# Mutational analysis of a nanobody designed against cytochrome c

Target, cytochrome c from Gammaproteobacteria: MGIAAQVCAAEPMPDHSMAERGRYIAQVSGCNDCHTSGYLLNDGNVPTAQWLKGDSFGWRGPWGTTYPPNLRIFVSNMSEDEWVITAKSLKRRPPMPWFNLNAMSEPDLRALYQFIRSLGEPGQPAPAYLPPGEEPKTPYALFP

Starting nanobody, numbered sequentially along the chain: EVQLVESGGGLVQAGGSLRLSCVASGIGDDIDEMAWYRQPPGNERDWVATIIGDKAIYADSVKGRFTVSRDNAKNTLYLQMNSLEPEDTATYYCWDRFDEIWGQGTLVTVSS

Here is the predicted structure of the unmutated complex.
Amino acid sequence: MGIAAQVCAAEPMPDHSMAERGRYIAQVSGCNDCHTSGYLLNDGNVPTAQWLKGDSFGWRGPWGTTYPPNLRIFVSNMSEDEWVITAKSLKRRPPMPWFNLNAMSEPDLRALYQFIRSLGEPGQPAPAYLPPGEEPKTPYALFP
Amino acid sequence: EVQLVESGGGLVQAGGSLRLSCVASGIGDDIDEMAWYRQPPGNERDWVATIIGDKAIYADSVKGRFTVSRDNAKNTLYLQMNSLEPEDTATYYCWDRFDEIWGQGTLVTVSS
């Protein structure tokens, strides 16, 4: 009974498995470590509703002060194909480990995209980069 | 500080061509991650094309008609627009995705 229906419906599985894989990748690749406010300080105990919205906590060093962008906003402005090309080619200031993102496989990048797009309202952009010599108005970590 | 200046806009008849330029000044010999956007009158800004390294990708509405290219020696991004249609009328902006900086825009008007 169910066998005939399954054979006739040999269409692709729903994207839910891609989003579940993407969730795993976001966690183990460390996306939440910086792009989710409070993630590190709360031992990762941050609800998914708050994931990957960027942070106003700065990372200050010889490069100036960088802020983790709101990844929900970042991917909402691009297609999945553009995301894959971008992720494999981008470079960023410290401490973003862009070289690890460049090394991620295309299937994992697509899974990550699907997961990020499945998250809710993007919220607000993170603060803009501050060149060396400009003092942040929000808390930051200082290198060295 | 990095600044982006677009030029090459103007009035053109449908079916015609224009080449836009975006010159980056200030810092860097590397305009590696750049994009073109356009804003039709009274509408939101729409993505047109992105170039990262040697790879380019285009919005479906311009694919086959527009070509993005880069001259790193001149720190200049180009948008070659062929087979222009009235729907292409917009202010065109270049965007440095690394520094998150927009240019001031250049107006393209395509008359029927």

All structures and binding outcomes here are computed predictions, with no experimental measurements behind them.

## Step 1: E100Q

After E100Q, the binder is predicted to hold the target more loosely than the starting design, which remains the incumbent. The mutation neutralizes Glu100 in CDR3 and leaves no reliable binding pose. Glu100 has no steady target contact, so the contacts do not explain the loss.

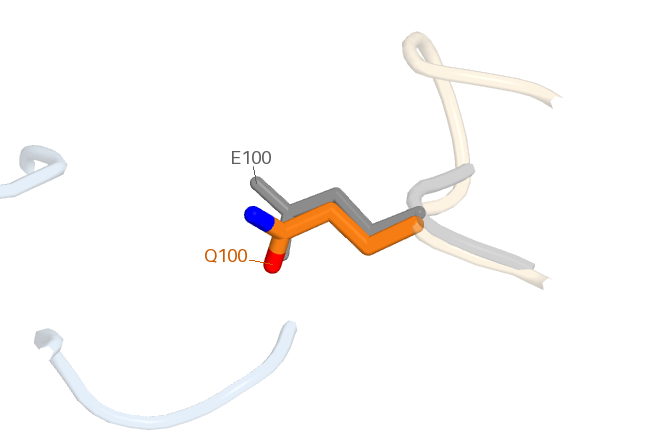
E100Q on the incumbent's pose, with the old side chain gray and the new orange; target residues, blue elsewhere, are too distant to draw. These views use one predicted model apiece and draw its polar contacts as dashes; the text counts only contacts that most of the models share.

## Step 2: F98E

The F98E variant is expected to bind less strongly. Phe98 in CDR3 rests against the target's basic loop, Lys91, Arg92 and Arg93. The variant has no dependable pose, suggesting that a complementary charge alone does not make up for the lost ring.

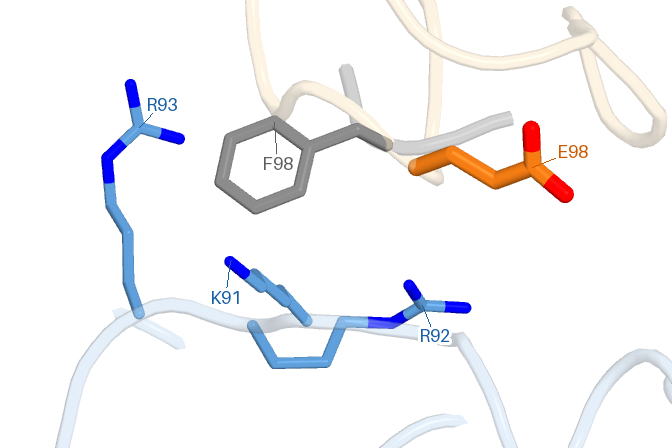
F98E beside target Lys91, Arg92 and Arg93.

## Step 3: I57R

I57R weakens predicted binding. Ile57 in CDR2 lies against target Asp81, Glu82 and Ile85. Despite the nearby acids, the arginine variant docks uncertainly, perhaps because compact hydrophobic packing matters more here than charge.

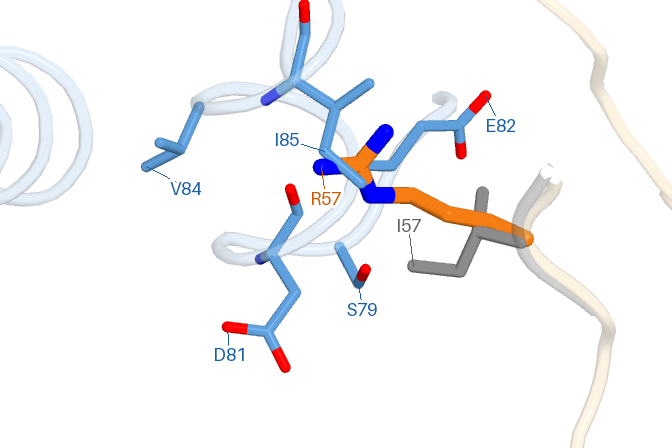
I57R on the incumbent's pose, near target Asp81, Glu82 and Ile85.

## Step 4: R97L

For the R97L variant, modelled binding deteriorates. Arg97 in CDR3 forms a salt bridge with target Glu82 and a hydrogen bond to Thr86. Leucine can make neither, which may be why no clear pose emerges.

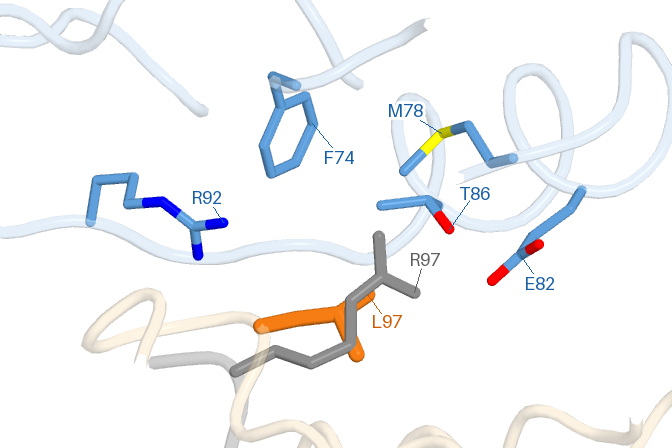
R97L with target Met78, Glu82 and Thr86.

## Step 5: E33L+I52S+R97A+F98W

The predicted effect of E33L+I52S+R97A+F98W on binding is negative. In the incumbent, Glu33 in CDR1 pairs with target Arg92, and Ile52 in CDR2 covers the target helix at Ile85, Thr86 and Ser89. The variant cannot be placed reliably. Losing the charges of binder Glu33 and Arg97 may contribute, but no single cause is isolated.

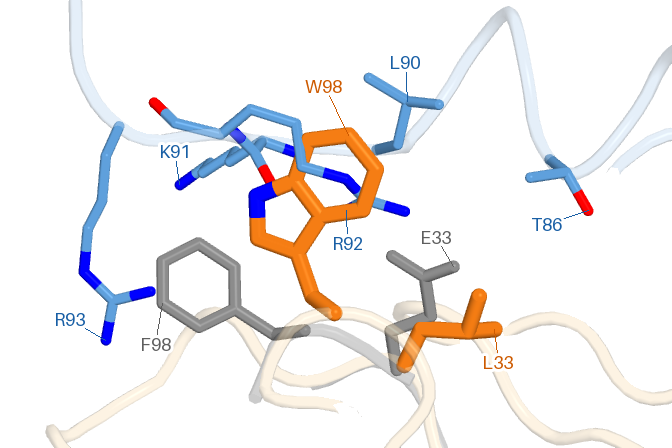
F98W and E33L on the incumbent's pose, near target Lys91, Arg92 and Arg93.

## Step 6: K55P

With K55P, computed affinity is lowered relative to the incumbent. Lys55 in CDR2 leans on target Ile85, whereas the variant's placement is uncertain. Proline shortens the side chain and constrains the backbone, possibly distorting the loop.

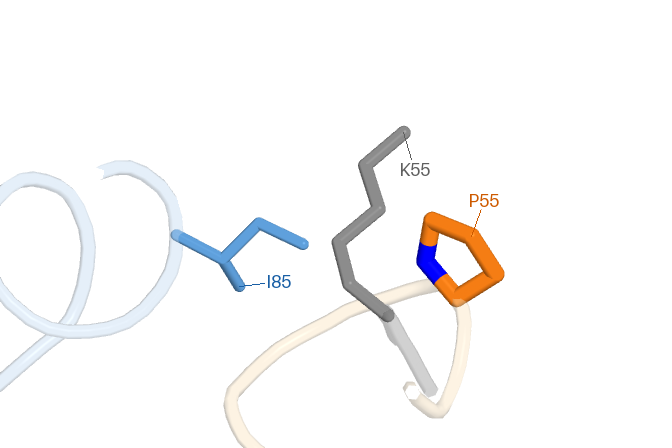
K55P on the incumbent's pose, beside target Ile85.

## Step 7: T50E+I57R+R97W+F98D

After T50E+I57R+R97W+F98D, the binder's predicted hold is looser than the incumbent's. Binder Thr50 in CDR2 and Arg97 both make polar bonds to target Glu82. The variant, which has no settled pose, replaces both and may put a repelling acid beside Glu82. It also includes I57R, already unfavorable alone.

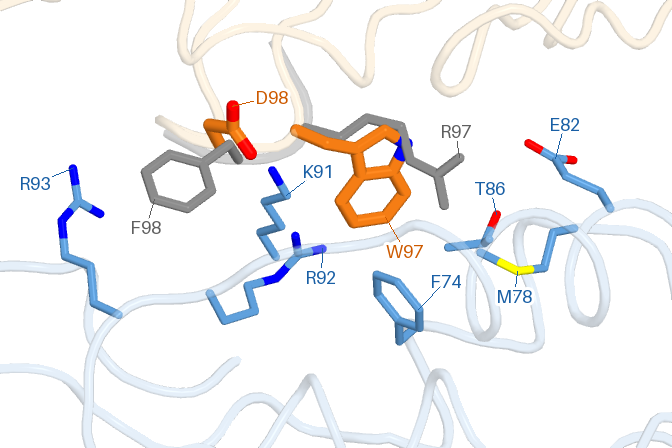
R97W and F98D on the incumbent's pose, near target Glu82, Thr86 and Arg92.

## Step 8: D32S+I52V+R97K+F98K

The D32S+I52V+R97K+F98K variant is expected to bind less strongly. Asp32 in CDR1 only grazes target Ser89, while the other three positions make firm contacts. No trustworthy pose results. Lysine at position 98 may repel the target's basic loop, though the four effects cannot be separated.

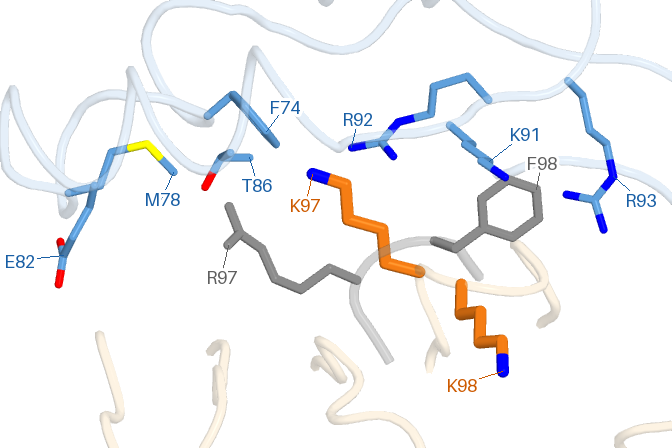
R97K and F98K with target Glu82, Lys91, Arg92 and Arg93.

## Step 9: I52V+F98E+D99N+E100Q

I52V+F98E+D99N+E100Q greatly improves predicted binding, and the variant becomes the incumbent. The pose shifts. The smaller Val52 keeps contact with target Thr86 and Ser89 but exchanges Ile85 for Leu90. Binder Glu98 lies against target Arg92 and takes over the salt bridge to Arg93 from binder Asp99.

The two new amides find backbone partners. Asn99 touches target Ala128 and hydrogen-bonds to the backbone of Tyr129, while Gln100 touches target Ile73 and bonds to the backbone of Asn70. In CDR1, Ile27 gains a backbone hydrogen bond to target Arg93, and Asp32 bonds to the backbone of target Lys91. Binder Lys55 leaves target Ile85.

F98E and E100Q are each unfavorable alone, so the gain appears to depend on the combination and its shifted pose.

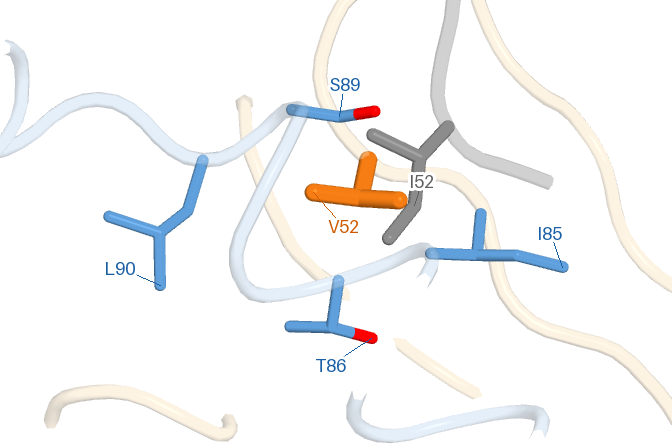
I52V with target Ile85, Thr86, Ser89 and Leu90.

## Step 10: A56T

For the A56T variant, modelled binding improves, and the mutation is carried forward. Neither alanine nor threonine at this CDR2 position contacts the target steadily, so the contacts offer no explanation. An indirect effect on loop shape is possible.

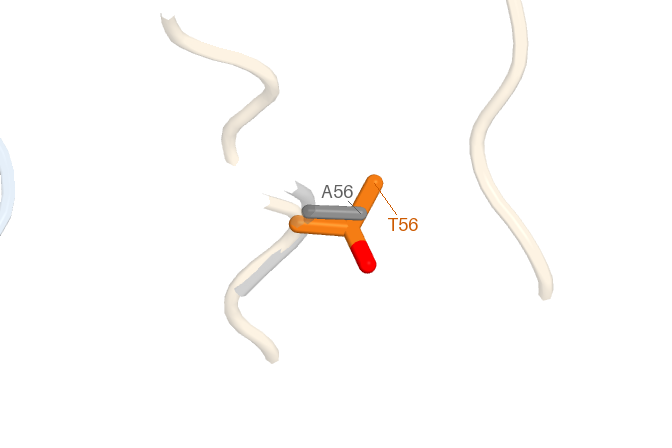
A56T, with no target residue close enough to draw.

## Step 11: G28S+D32L+E33A+I101S

The predicted effect of G28S+D32L+E33A+I101S on binding is strongly negative. Binder Gly28 and Ile101 only brush the target, but Asp32 and Glu33 both form salt bridges with target Arg92. Removing both acids plausibly contributes to the loss of a defined pose.

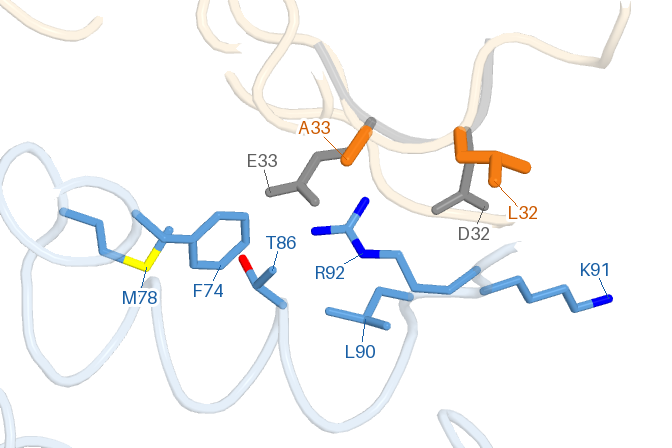
D32L and E33A with target Leu90, Lys91 and Arg92.

## Step 12: T50I

With T50I, computed affinity falls far below the incumbent's. Binder Thr50 hydrogen-bonds to target Glu82. Isoleucine is similarly branched but larger and lacks the hydroxyl, and the variant finds no convincing pose. The target's carboxylate probably needs a polar partner here.

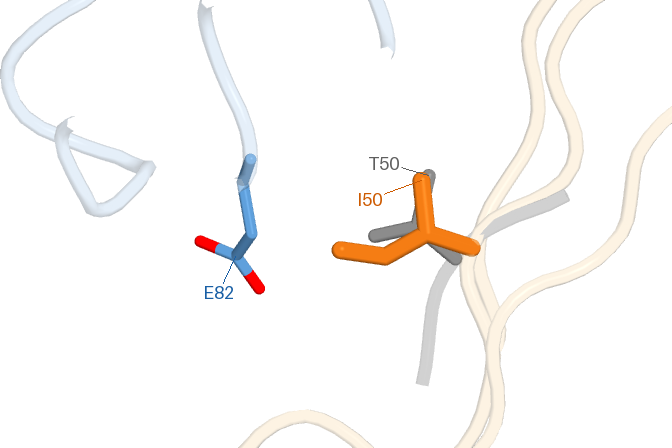
T50I beside target Glu82.

## Step 13: G26S+G53L+E98F+N99S

After G26S+G53L+E98F+N99S, the binder is predicted to hold on far more loosely. Both glycines skim the target, where larger residues might crowd it. Binder Glu98 rests on target Arg92, and Asn99 bonds to the backbone of target Tyr129. The variant's pose is unresolved, and no one mutation can be blamed.

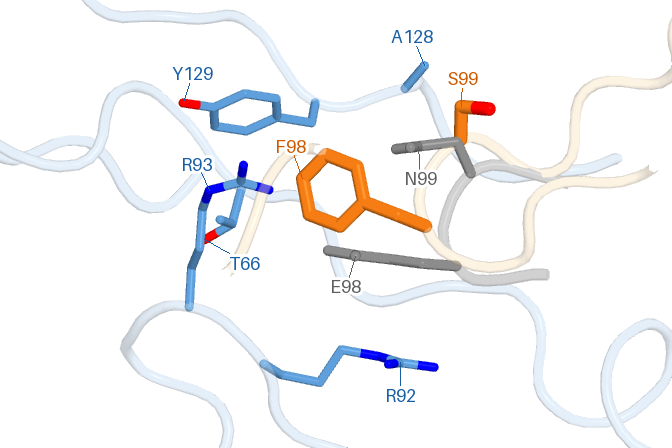
E98F and N99S on the incumbent's pose, near target Arg92, Arg93, Ala128 and Tyr129.

## Step 14: G26A+I27G+E33Y+V52G

The G26A+I27G+E33Y+V52G variant is expected to bind much less strongly. It removes the acid at position 33 that pairs with target Arg92 and the valine covering target Thr86, Ser89 and Leu90. Either loss, or added loop flexibility from the new glycines, could underlie its uncertain docking.

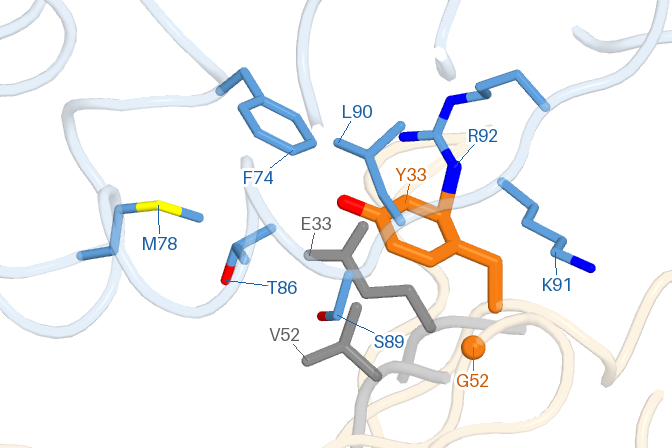
E33Y and V52G with target Thr86, Ser89, Leu90 and Arg92.

## Step 15: E33D

E33D improves predicted binding and joins the incumbent. The shorter acid keeps the salt bridge with target Arg92, and binder Arg97 regains a hydrogen bond to target Thr86. Binder Asp32 loses its bridge to Arg92, while binder Tyr37 and Arg97 stop packing against target Asn77 and Met78, respectively. Aspartate may let the remaining polar contacts fit better.

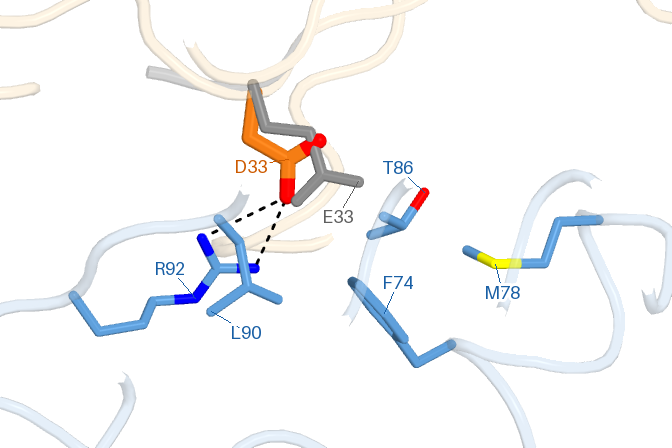
E33D with target Thr86, Leu90 and Arg92.

## Step 16: I27V

For the I27V variant, modelled binding is essentially unchanged, and the incumbent stays. Both residues make the same backbone hydrogen bond to target Arg93, which presumably tolerates the shorter side chain.

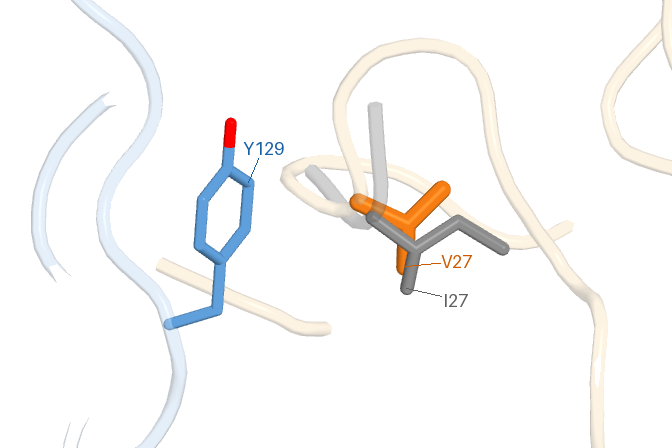
I27V beside target Tyr129.

## Step 17: N99D

The predicted effect of N99D on binding is about neutral, so Asn99 is retained. Aspartate trades contacts with target Ala128 and Tyr129 for a salt bridge with Arg93. Binder Asp33 adds packing against target Arg92, and Glu98 bonds to the backbone of target Arg93. Gains and losses appear to cancel.

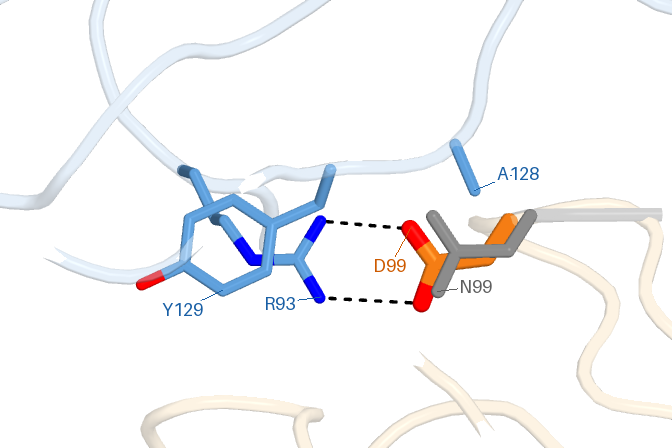
N99D with target Arg93, Ala128 and Tyr129.

## Step 18: N99I

With N99I, computed affinity is lowered relative to the incumbent. Isoleucine rests against target Tyr129 but gives up the hydrogen bond to its backbone and the contact with Ala128. Unlike aspartate, it offers no replacement polar interaction, which may explain the difference.

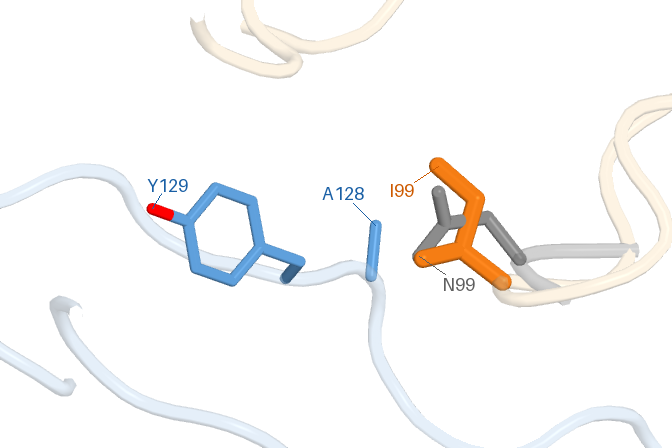
N99I with target Ala128 and Tyr129.

## Final design and target preferences

The best design carries E33D+I52V+A56T+F98E+D99N+E100Q. It is predicted to bind far better than the starting nanobody, and its interface is modelled with confidence.

Final sequence: EVQLVESGGGLVQAGGSLRLSCVASGIGDDIDDMAWYRQPPGNERDWVATIVGDKTIYADSVKGRFTVSRDNAKNTLYLQMNSLEPEDTATYYCWDRENQIWGQGTLVTVSS

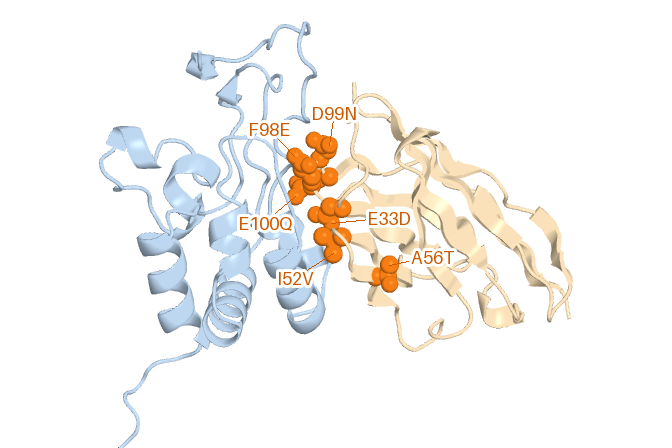
The final complex, with the target pale blue, the binder pale orange and the mutated side chains as orange spheres.

Along the target's helix, the predictions favor hydrogen-bond donors next to compact hydrophobic residues. Binder Trp47 and Thr50 bond to target Glu82, and Arg97 to target Thr86. Val52 covers target Thr86, Ser89 and Leu90, while Lys55 and Ile57 meet target Ile85. Threonine is preferred to alanine at position 56 despite making no steady contact.

Facing target Arg92, the predictions favor an acid at binder position 33, preferably aspartate. In CDR3 they favor Glu98, Asn99 and Gln100, introduced together with Val52, with both amides bonding to target backbone. Aspartate serves about equally well at position 99, as does valine at 27.

The predictions argue against hydrophobic replacements at binder positions 50, 97 and 99, proline at 55, arginine at 57, and F98E or E100Q alone. Removing the CDR1 acids also looks unfavorable, although that evidence comes only from combined mutations.